# Reshaping a minibinder for an NAD(P)-binding domain

We start with a 75-residue minibinder that lays a strand and a helix against its target, an NAD(P)-binding domain-containing protein from the Terrabacteria group. Every structure and binding effect here is inferred by computation, not measured.

Target: MEPHDYERFPSFSEDATLRKWNLWGYVDARDVAQSCRLGLEADITGAESFIIAAADTVMKRPSRELMAEVFPGVPLKGEIEEFETLLSIKKARKLLGYQPEYSWRNA

Starting design: MKIFEKKIDGIHRIFLVNDDDRVIALYYDDEDSIHIEILTKDKEPIEMFPNNLGKEVTLDTVKSLAKYIYDVLES

Structure prediction before any mutation:
Amino acid sequence: MEPHDYERFPSFSEDATLRKWNLWGYVDARDVAQSCRLGLEADITGAESFIIAAADTVMKRPSRELMAEVFPGVPLKGEIEEFETLLSIKKARKLLGYQPEYSWRNA
Amino acid sequence: MKIFEKKIDGIHRIFLVNDDDRVIALYYDDEDSIHIEILTKDKEPIEMFPNNLGKEVTLDTVKSLAKYIYDVLES
């Protein structure tokens, strides 16, 4: 979540089952902060809730490989990039203009 | 902008209040989920659900996140 937390991420690939329930997702605190600014600026009517996540996973393994191993028989919809997040951030991108900028791979 | 803490119904919350009286409330629960609510006078709160890494979340985690938000809004 903060840059110093990223030192631990390479070890997560040792067991794909430990983080499967959030689909190996994470988010940098700097991206969370930007999402809050966007939420203050947004012209949104009614109650809304948004998943705020990084564009990629915590794993060094491809996202398709993780799904095939941990959730066999669950189809992936559409094309995804090699390490693309499996969390749906489409609502935040569309309604807030959320664009995650930070990755543990580039920290 | 002002930052303060208040305990409401046993839950320790951190509030950010900007110069237009817009409020962001942060807290965490016993499932290590961080909750961020953006409050306005005129509509229902907007909820931001930052993805949790499955690590323990403490008040210091929430305070650190509040600092990041403060810095972005004051920049």

The binder's fifth strand pairs with the target strand running from Glu48 to Ile52, and the loop that follows reaches toward target Phe9 and Tyr26. The binder's helix and its third and fourth strands cover the target helix from Ala29 to Leu40. Each variant makes substitutions in the binder and is compared with the current lead, initially this design.

## E44N+P45F+E47K

This fifth-strand variant is predicted to preserve affinity. Asn44 trades glutamate's contacts with target Gly46 and Ala47 for hydrogen bonds to the target backbone at Ile44 and Gly46. Phe45 has the backbone NH that proline lacks, and bonds to target Gly46 and Glu48, while Lys47 keeps the existing pairing. The extra bonds bring no evident gain, and we keep the starting design.

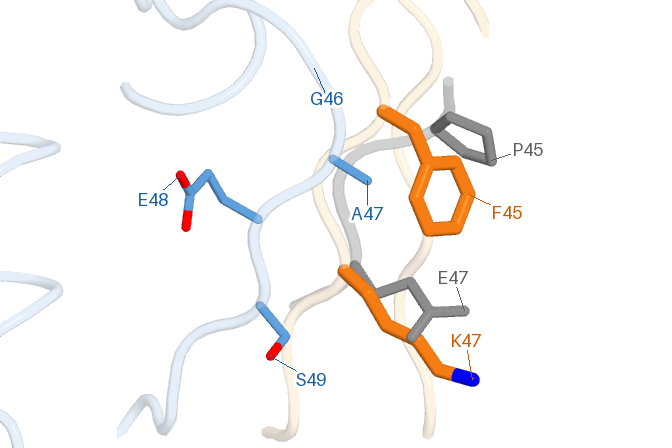
E47K and P45F beside target Gly46 to Ser49, with old side chains gray, new ones orange and target residues blue. Dashes in these pictures mark polar contacts in a single prediction; the description keeps to bonds found in a majority of the models.

## F49Y

The prediction flags F49Y as probably neutral. Like phenylalanine, tyrosine rests on target Ser49 and pairs through its backbone with target Phe50 and Ile52. The added hydroxyl finds no partner on the target.

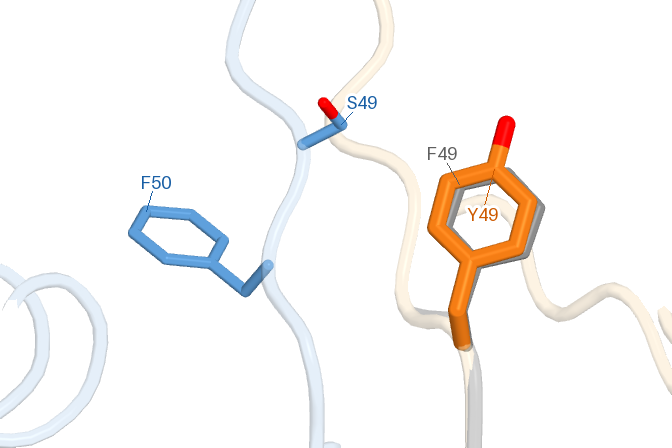
F49Y beside target Ser49 and Phe50.

## R22L+I24D+I46V

The computed verdict is much worse binding, with no reliable placement of the binder. In the lead, binder Arg22 and Ile24 touch target Leu40, and binder Ile46 meets target Ile44 and Phe50. Putting a charge beside Leu40 could be costly, as could shortening residue 46, but we cannot separate the three substitutions.

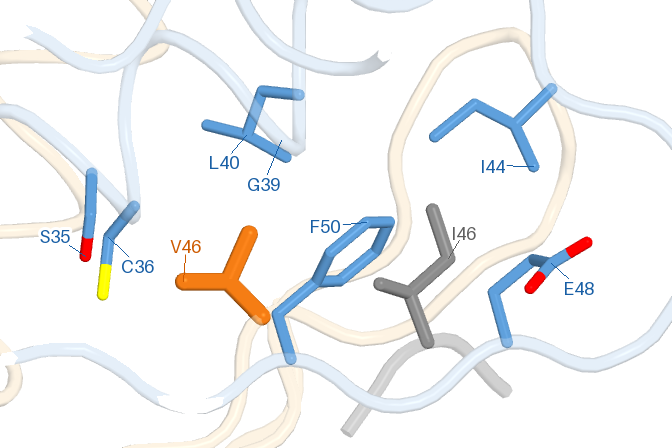
I46V laid onto the earlier pose, near target Gly39, Ile44 and Phe50.

## K43G

The predicted effect of K43G is essentially none. Binder Lys43 only grazes the target loop from Ala42 to Ile44, and glycine makes no lasting contact, so this side chain looks dispensable.

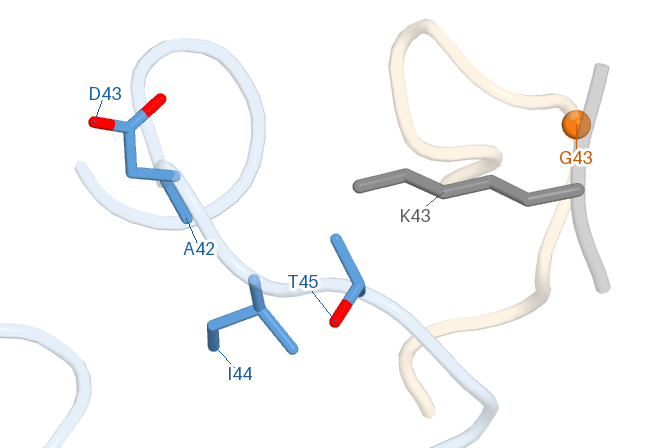
K43G beside target Ala42 to Thr45.

## I38N

Variant I38N is predicted to lower affinity. On the fourth strand, binder Ile38 covers target Cys36, Gly39 and Leu40. Asparagine hydrogen-bonds to the Gly39 backbone but loses the other two neighbors. That bond apparently cannot repay the loss of nonpolar cover.

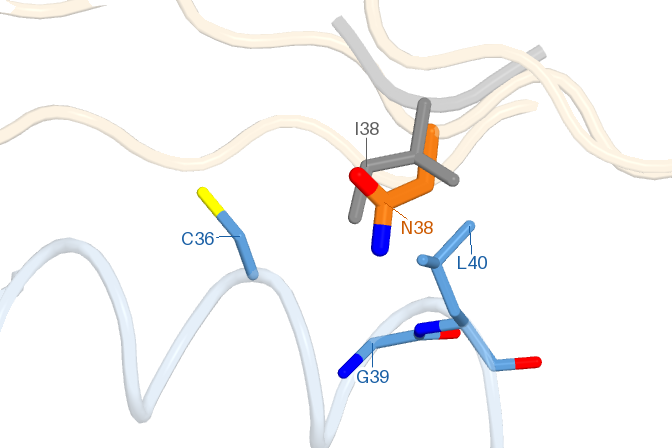
I38N beside target Cys36, Gly39 and Leu40.

## R22E+I36L+L53Y

The model flags a large affinity loss and cannot settle on a binding arrangement. The substitutions reverse the charge beside target Leu40, reshape the side chain on target Cys36, and enlarge the loop residue against target Phe9 and Tyr26. Any of these could be responsible.

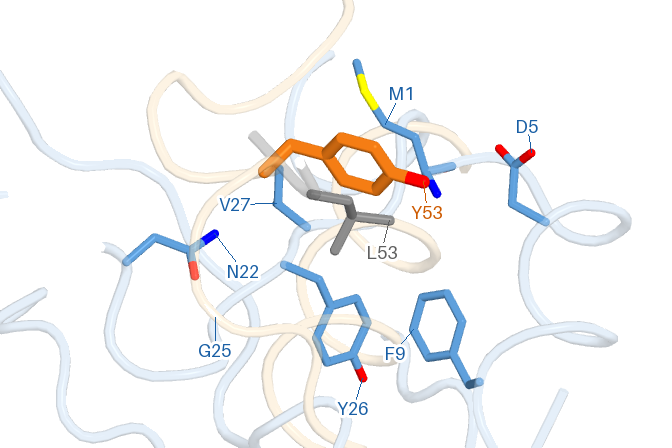
L53Y laid onto the earlier pose, near target Phe9, Gly25 and Tyr26.

## E44N+M48F+N51A

Here the computed verdict is improved binding, and all three substitutions enter the current lead. Asn44 again bonds to the target loop's backbone. Phe48 keeps methionine's contacts with target Phe50, Ile52 and Leu96 and also reaches Ser35 and Cys36, spanning strand and helix.

In the binder's loop, Ala51 gives up contacts with target Asn22, Gly25 and Leu87, but keeps Tyr26 and the backbone bond to Ile52, and adds Ala53. Fuller nonpolar packing and a less crowded turn are plausible explanations, though no substitution earns the credit alone.

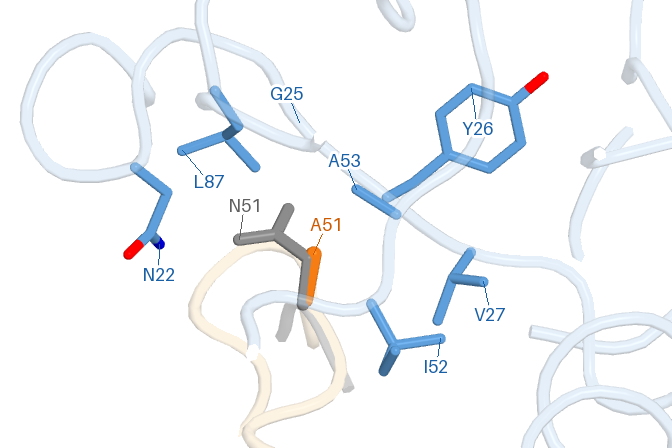
N51A near target Gly25, Tyr26, Ile52 and Ala53.

## I36S+L53I+Y68F

We expect much weaker binding from this variant. Ser36 loses touch with target Cys36. Leu53, which in the current lead nestles among target Met1, Phe9, Phe12 and Val58, becomes an isoleucine reaching only Met1. On the binder's helix, Phe68 keeps target Ala29 and Arg30 but loses Ala33. Packing thins at all three sites, so the blame may be shared.

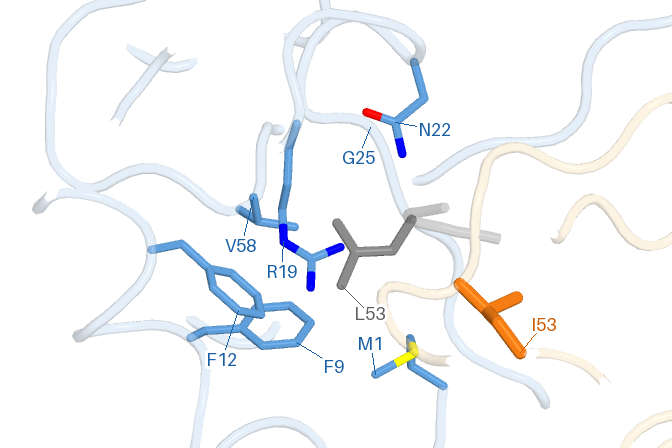
L53I near target Met1, Phe9, Phe12 and Val58.

## I46L+F49L+L73F

This variant is predicted to lower affinity sharply, and the binder sits differently. Neither new leucine holds the target, so the old contacts with target Gly39, Ile44 and Ser49 to Ile52 go. Phe73 touches target Arg37 and adds Leu40. Leucine favors strands less than isoleucine or phenylalanine does, which might weaken the pairing.

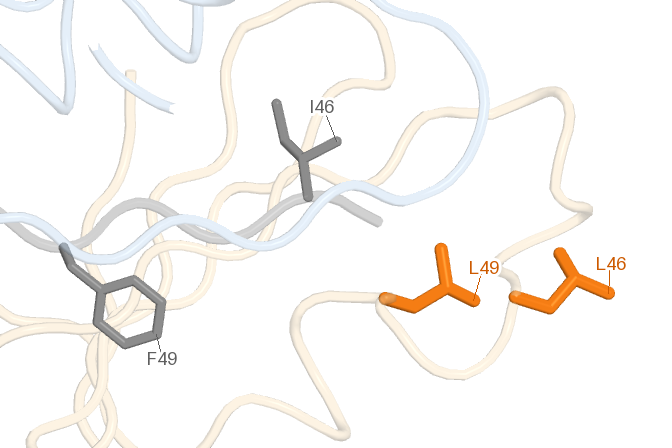
I46L and F49L, with the old binder laid onto the new pose and no target residue near enough to draw.

## V72Y

V72Y is flagged as making little predicted difference. From the binder's helix, tyrosine keeps valine's contact with target Ala33 and extends along Gln34 and Arg37, while a backbone bond to Arg37 disappears. There seems to be room for a ring, but no reward.

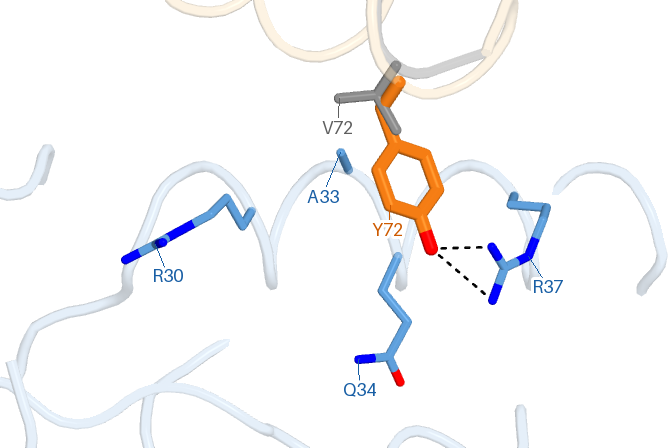
V72Y beside target Ala33, Gln34 and Arg37.

## I69V

The computed verdict on I69V is improved binding, and it joins the current lead. Valine touches the same target Ala33 and Cys36 with one carbon fewer. Nearby, binder Leu65 gains target Ala29, binder Pro50 gains target Val32, and binder Ser64 bonds to target Glu2, though binder Tyr68 loses Ala33. The smaller side chain may let the helices settle together more comfortably.

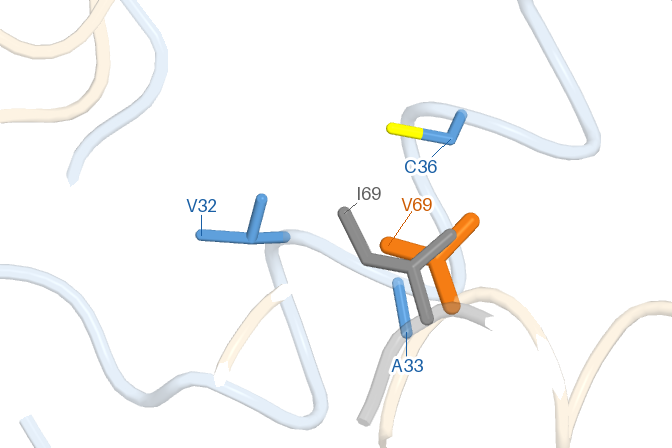
I69V beside target Val32, Ala33 and Cys36.

## L65K

The predicted effect of L65K is far weaker binding, in a different orientation. Leucine, on the binder's helix, covers target Ala29 and Val32, whereas lysine merely brushes target Glu2. This nonpolar patch probably cannot accommodate a charge.

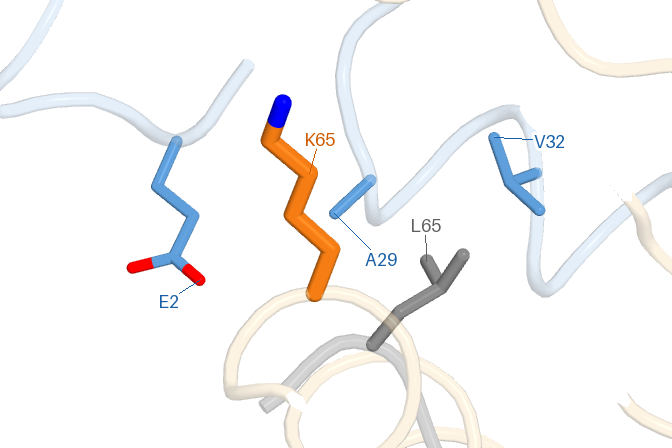
L65K near target Glu2, Ala29 and Val32.

## D32G+E47K+V72Y

This variant is predicted to preserve affinity. Binder residue 32 stays clear of the target either way. Lys47 keeps the strand pairing and touches target Ser49, and Tyr72 again adds target Gln34. The core contacts change little, and we keep the current lead.

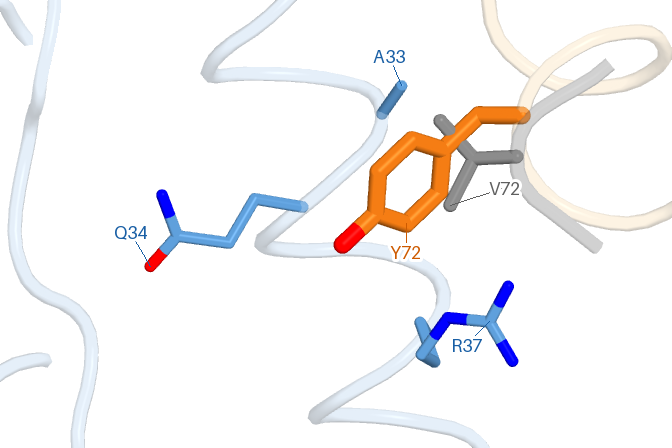
V72Y beside target Ala33, Gln34 and Arg37.

## P45F+E47K+N52Y

The flag here is for little change in predicted affinity. Phe45 again extends the backbone pairing to target Gly46 and Glu48, and Lys47 maintains it. In the binder's loop, Tyr52 swaps a bond with target Asn22 for one with the Met1 backbone and leans on target Val27. Once more, added bonds give no net benefit.

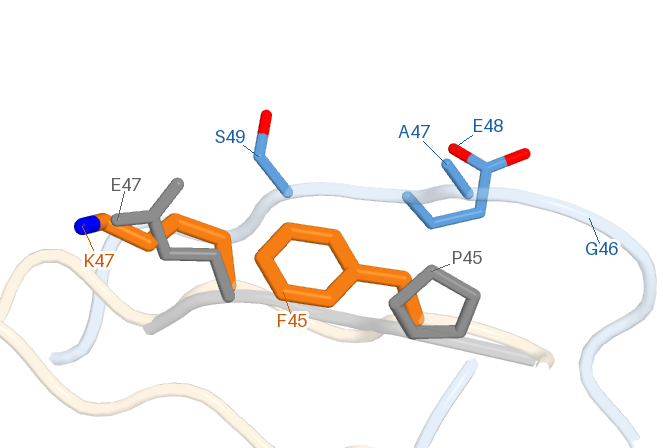
E47K and P45F beside target Gly46 to Ser49.

## R22S

Computed binding holds steady with R22S. Arginine lies against target Leu40 and bonds to its backbone, while serine scarcely reaches it. The arginine therefore looks optional, and its loss alone is unlikely to explain the earlier setbacks involving this position.

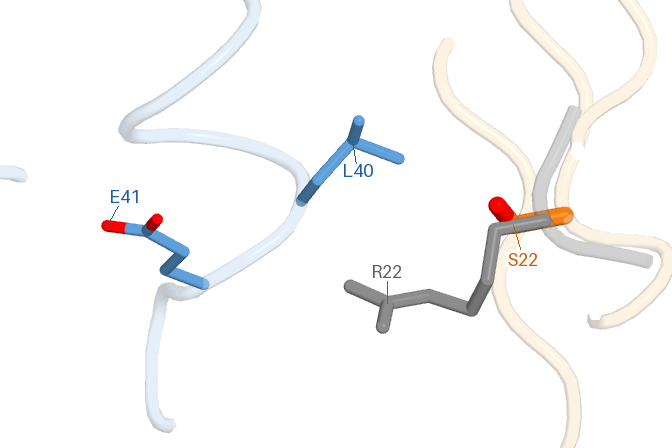
R22S beside target Leu40 and Glu41.

## F48I+P50I+L53E

We expect binding to be neither stronger nor weaker. Ile48 keeps only target Ser35 and Ile52, while Ile50 adds target Met1 and Val27 to proline's Val32. Glu53 still lies against target Phe9 and Phe12 and hydrogen-bonds to Met1 and Arg19, despite approaching the like charge of target Asp5. Gains may offset losses, but leucine is apparently not essential at 53.

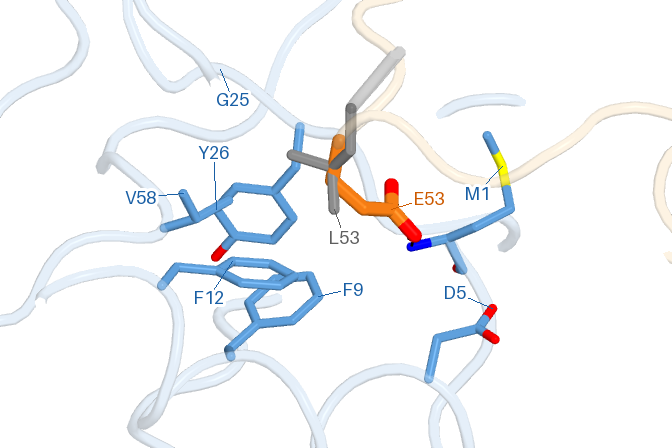
L53E near target Met1, Asp5, Phe9 and Phe12.

## K41F+E47W+F49L

This variant is predicted to lower affinity greatly. Phe41 loses lysine's faint contact with target Leu40. Trp47 touches target Ser49 but no longer pairs with the strand, and Leu49 also loses its backbone bonds, only skimming target Ile51 and Ile52. Broken pairing is the likely cause. F49L has now appeared in two such losses, though never alone.

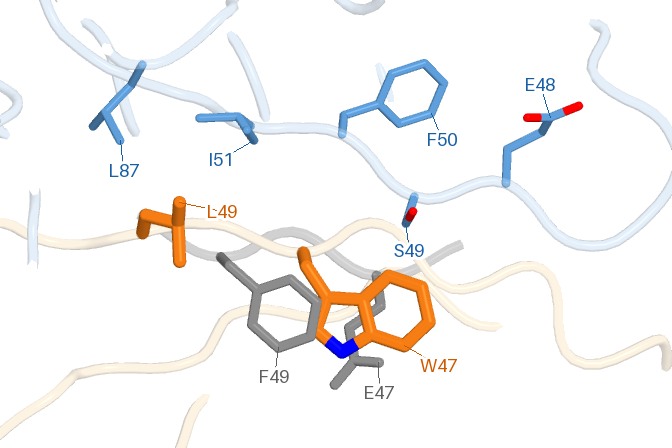
E47W and F49L near target Glu48 to Ile51.

## E47K

On its own, E47K is flagged as neutral in the prediction. Lysine makes the same backbone bonds to target Glu48 and Phe50 as glutamate, suggesting that the pairing matters here more than the charge.

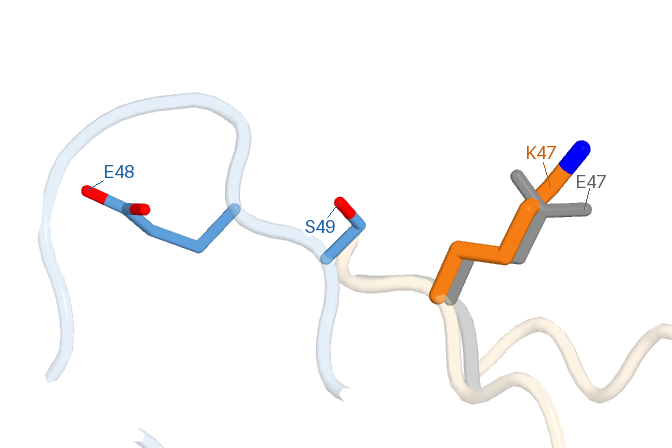
E47K beside target Glu48 and Ser49.

## F48M

The computed verdict on restoring methionine is steady binding. It keeps target Ser35, Cys36 and Ile52 while losing Phe50 and Leu96. The ring thus seems unnecessary in this setting, which points toward N51A, E44N or their combination for the earlier gain.

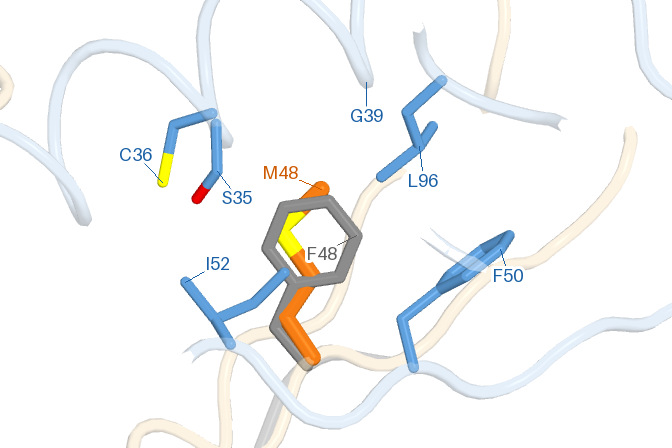
F48M near target Cys36, Phe50, Ile52 and Leu96.

## The resulting design

The best design carries E44N+M48F+N51A+I69V. It is predicted to bind far better than the starting design, with a confidently modelled interface.

Final design: MKIFEKKIDGIHRIFLVNDDDRVIALYYDDEDSIHIEILTKDKNPIEFFPANLGKEVTLDTVKSLAKYVYDVLES

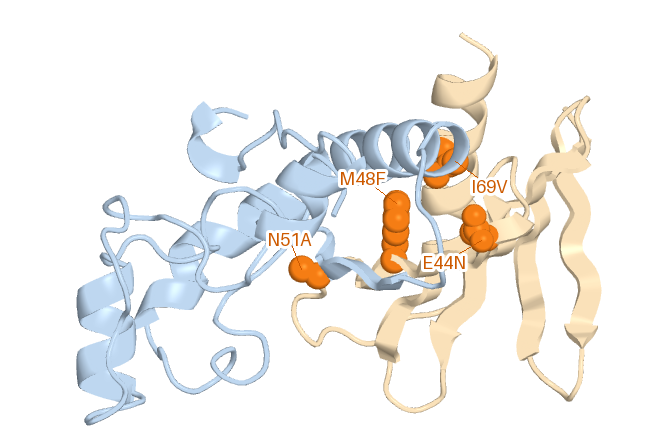
The final complex, with the target pale blue, the binder pale orange and the substituted side chains as orange spheres.

## What this target wants

The predictions favor a binder that pairs with the target's strand and covers the neighboring helix with nonpolar side chains. The backbones of binder residues 47, 49 and 51 carry the pairing with target Glu48, Phe50 and Ile52. Position 47 accepts glutamate or lysine, and 49 phenylalanine or tyrosine. Between them, 48 suits a sizeable hydrophobic residue, phenylalanine or methionine. Ala51 and Asn44 are favored as part of a group.

Against the target helix, the clearest preferences are binder Ile38 over Cys36 and Leu40, Leu65 over Ala29 and Val32, and the compact Val69 over Ala33 and Cys36. Binder positions 22, 43 and 72 allow more freedom.

The predictions argue against asparagine at 38, lysine at 65, and combinations that undo the strand pairing, notably those containing Leu49. Keeping binder Ile24, Ile36 and Ile46 is prudent, although they change only in groups. Extra hydrogen bonds at the rim do not reliably improve predicted binding.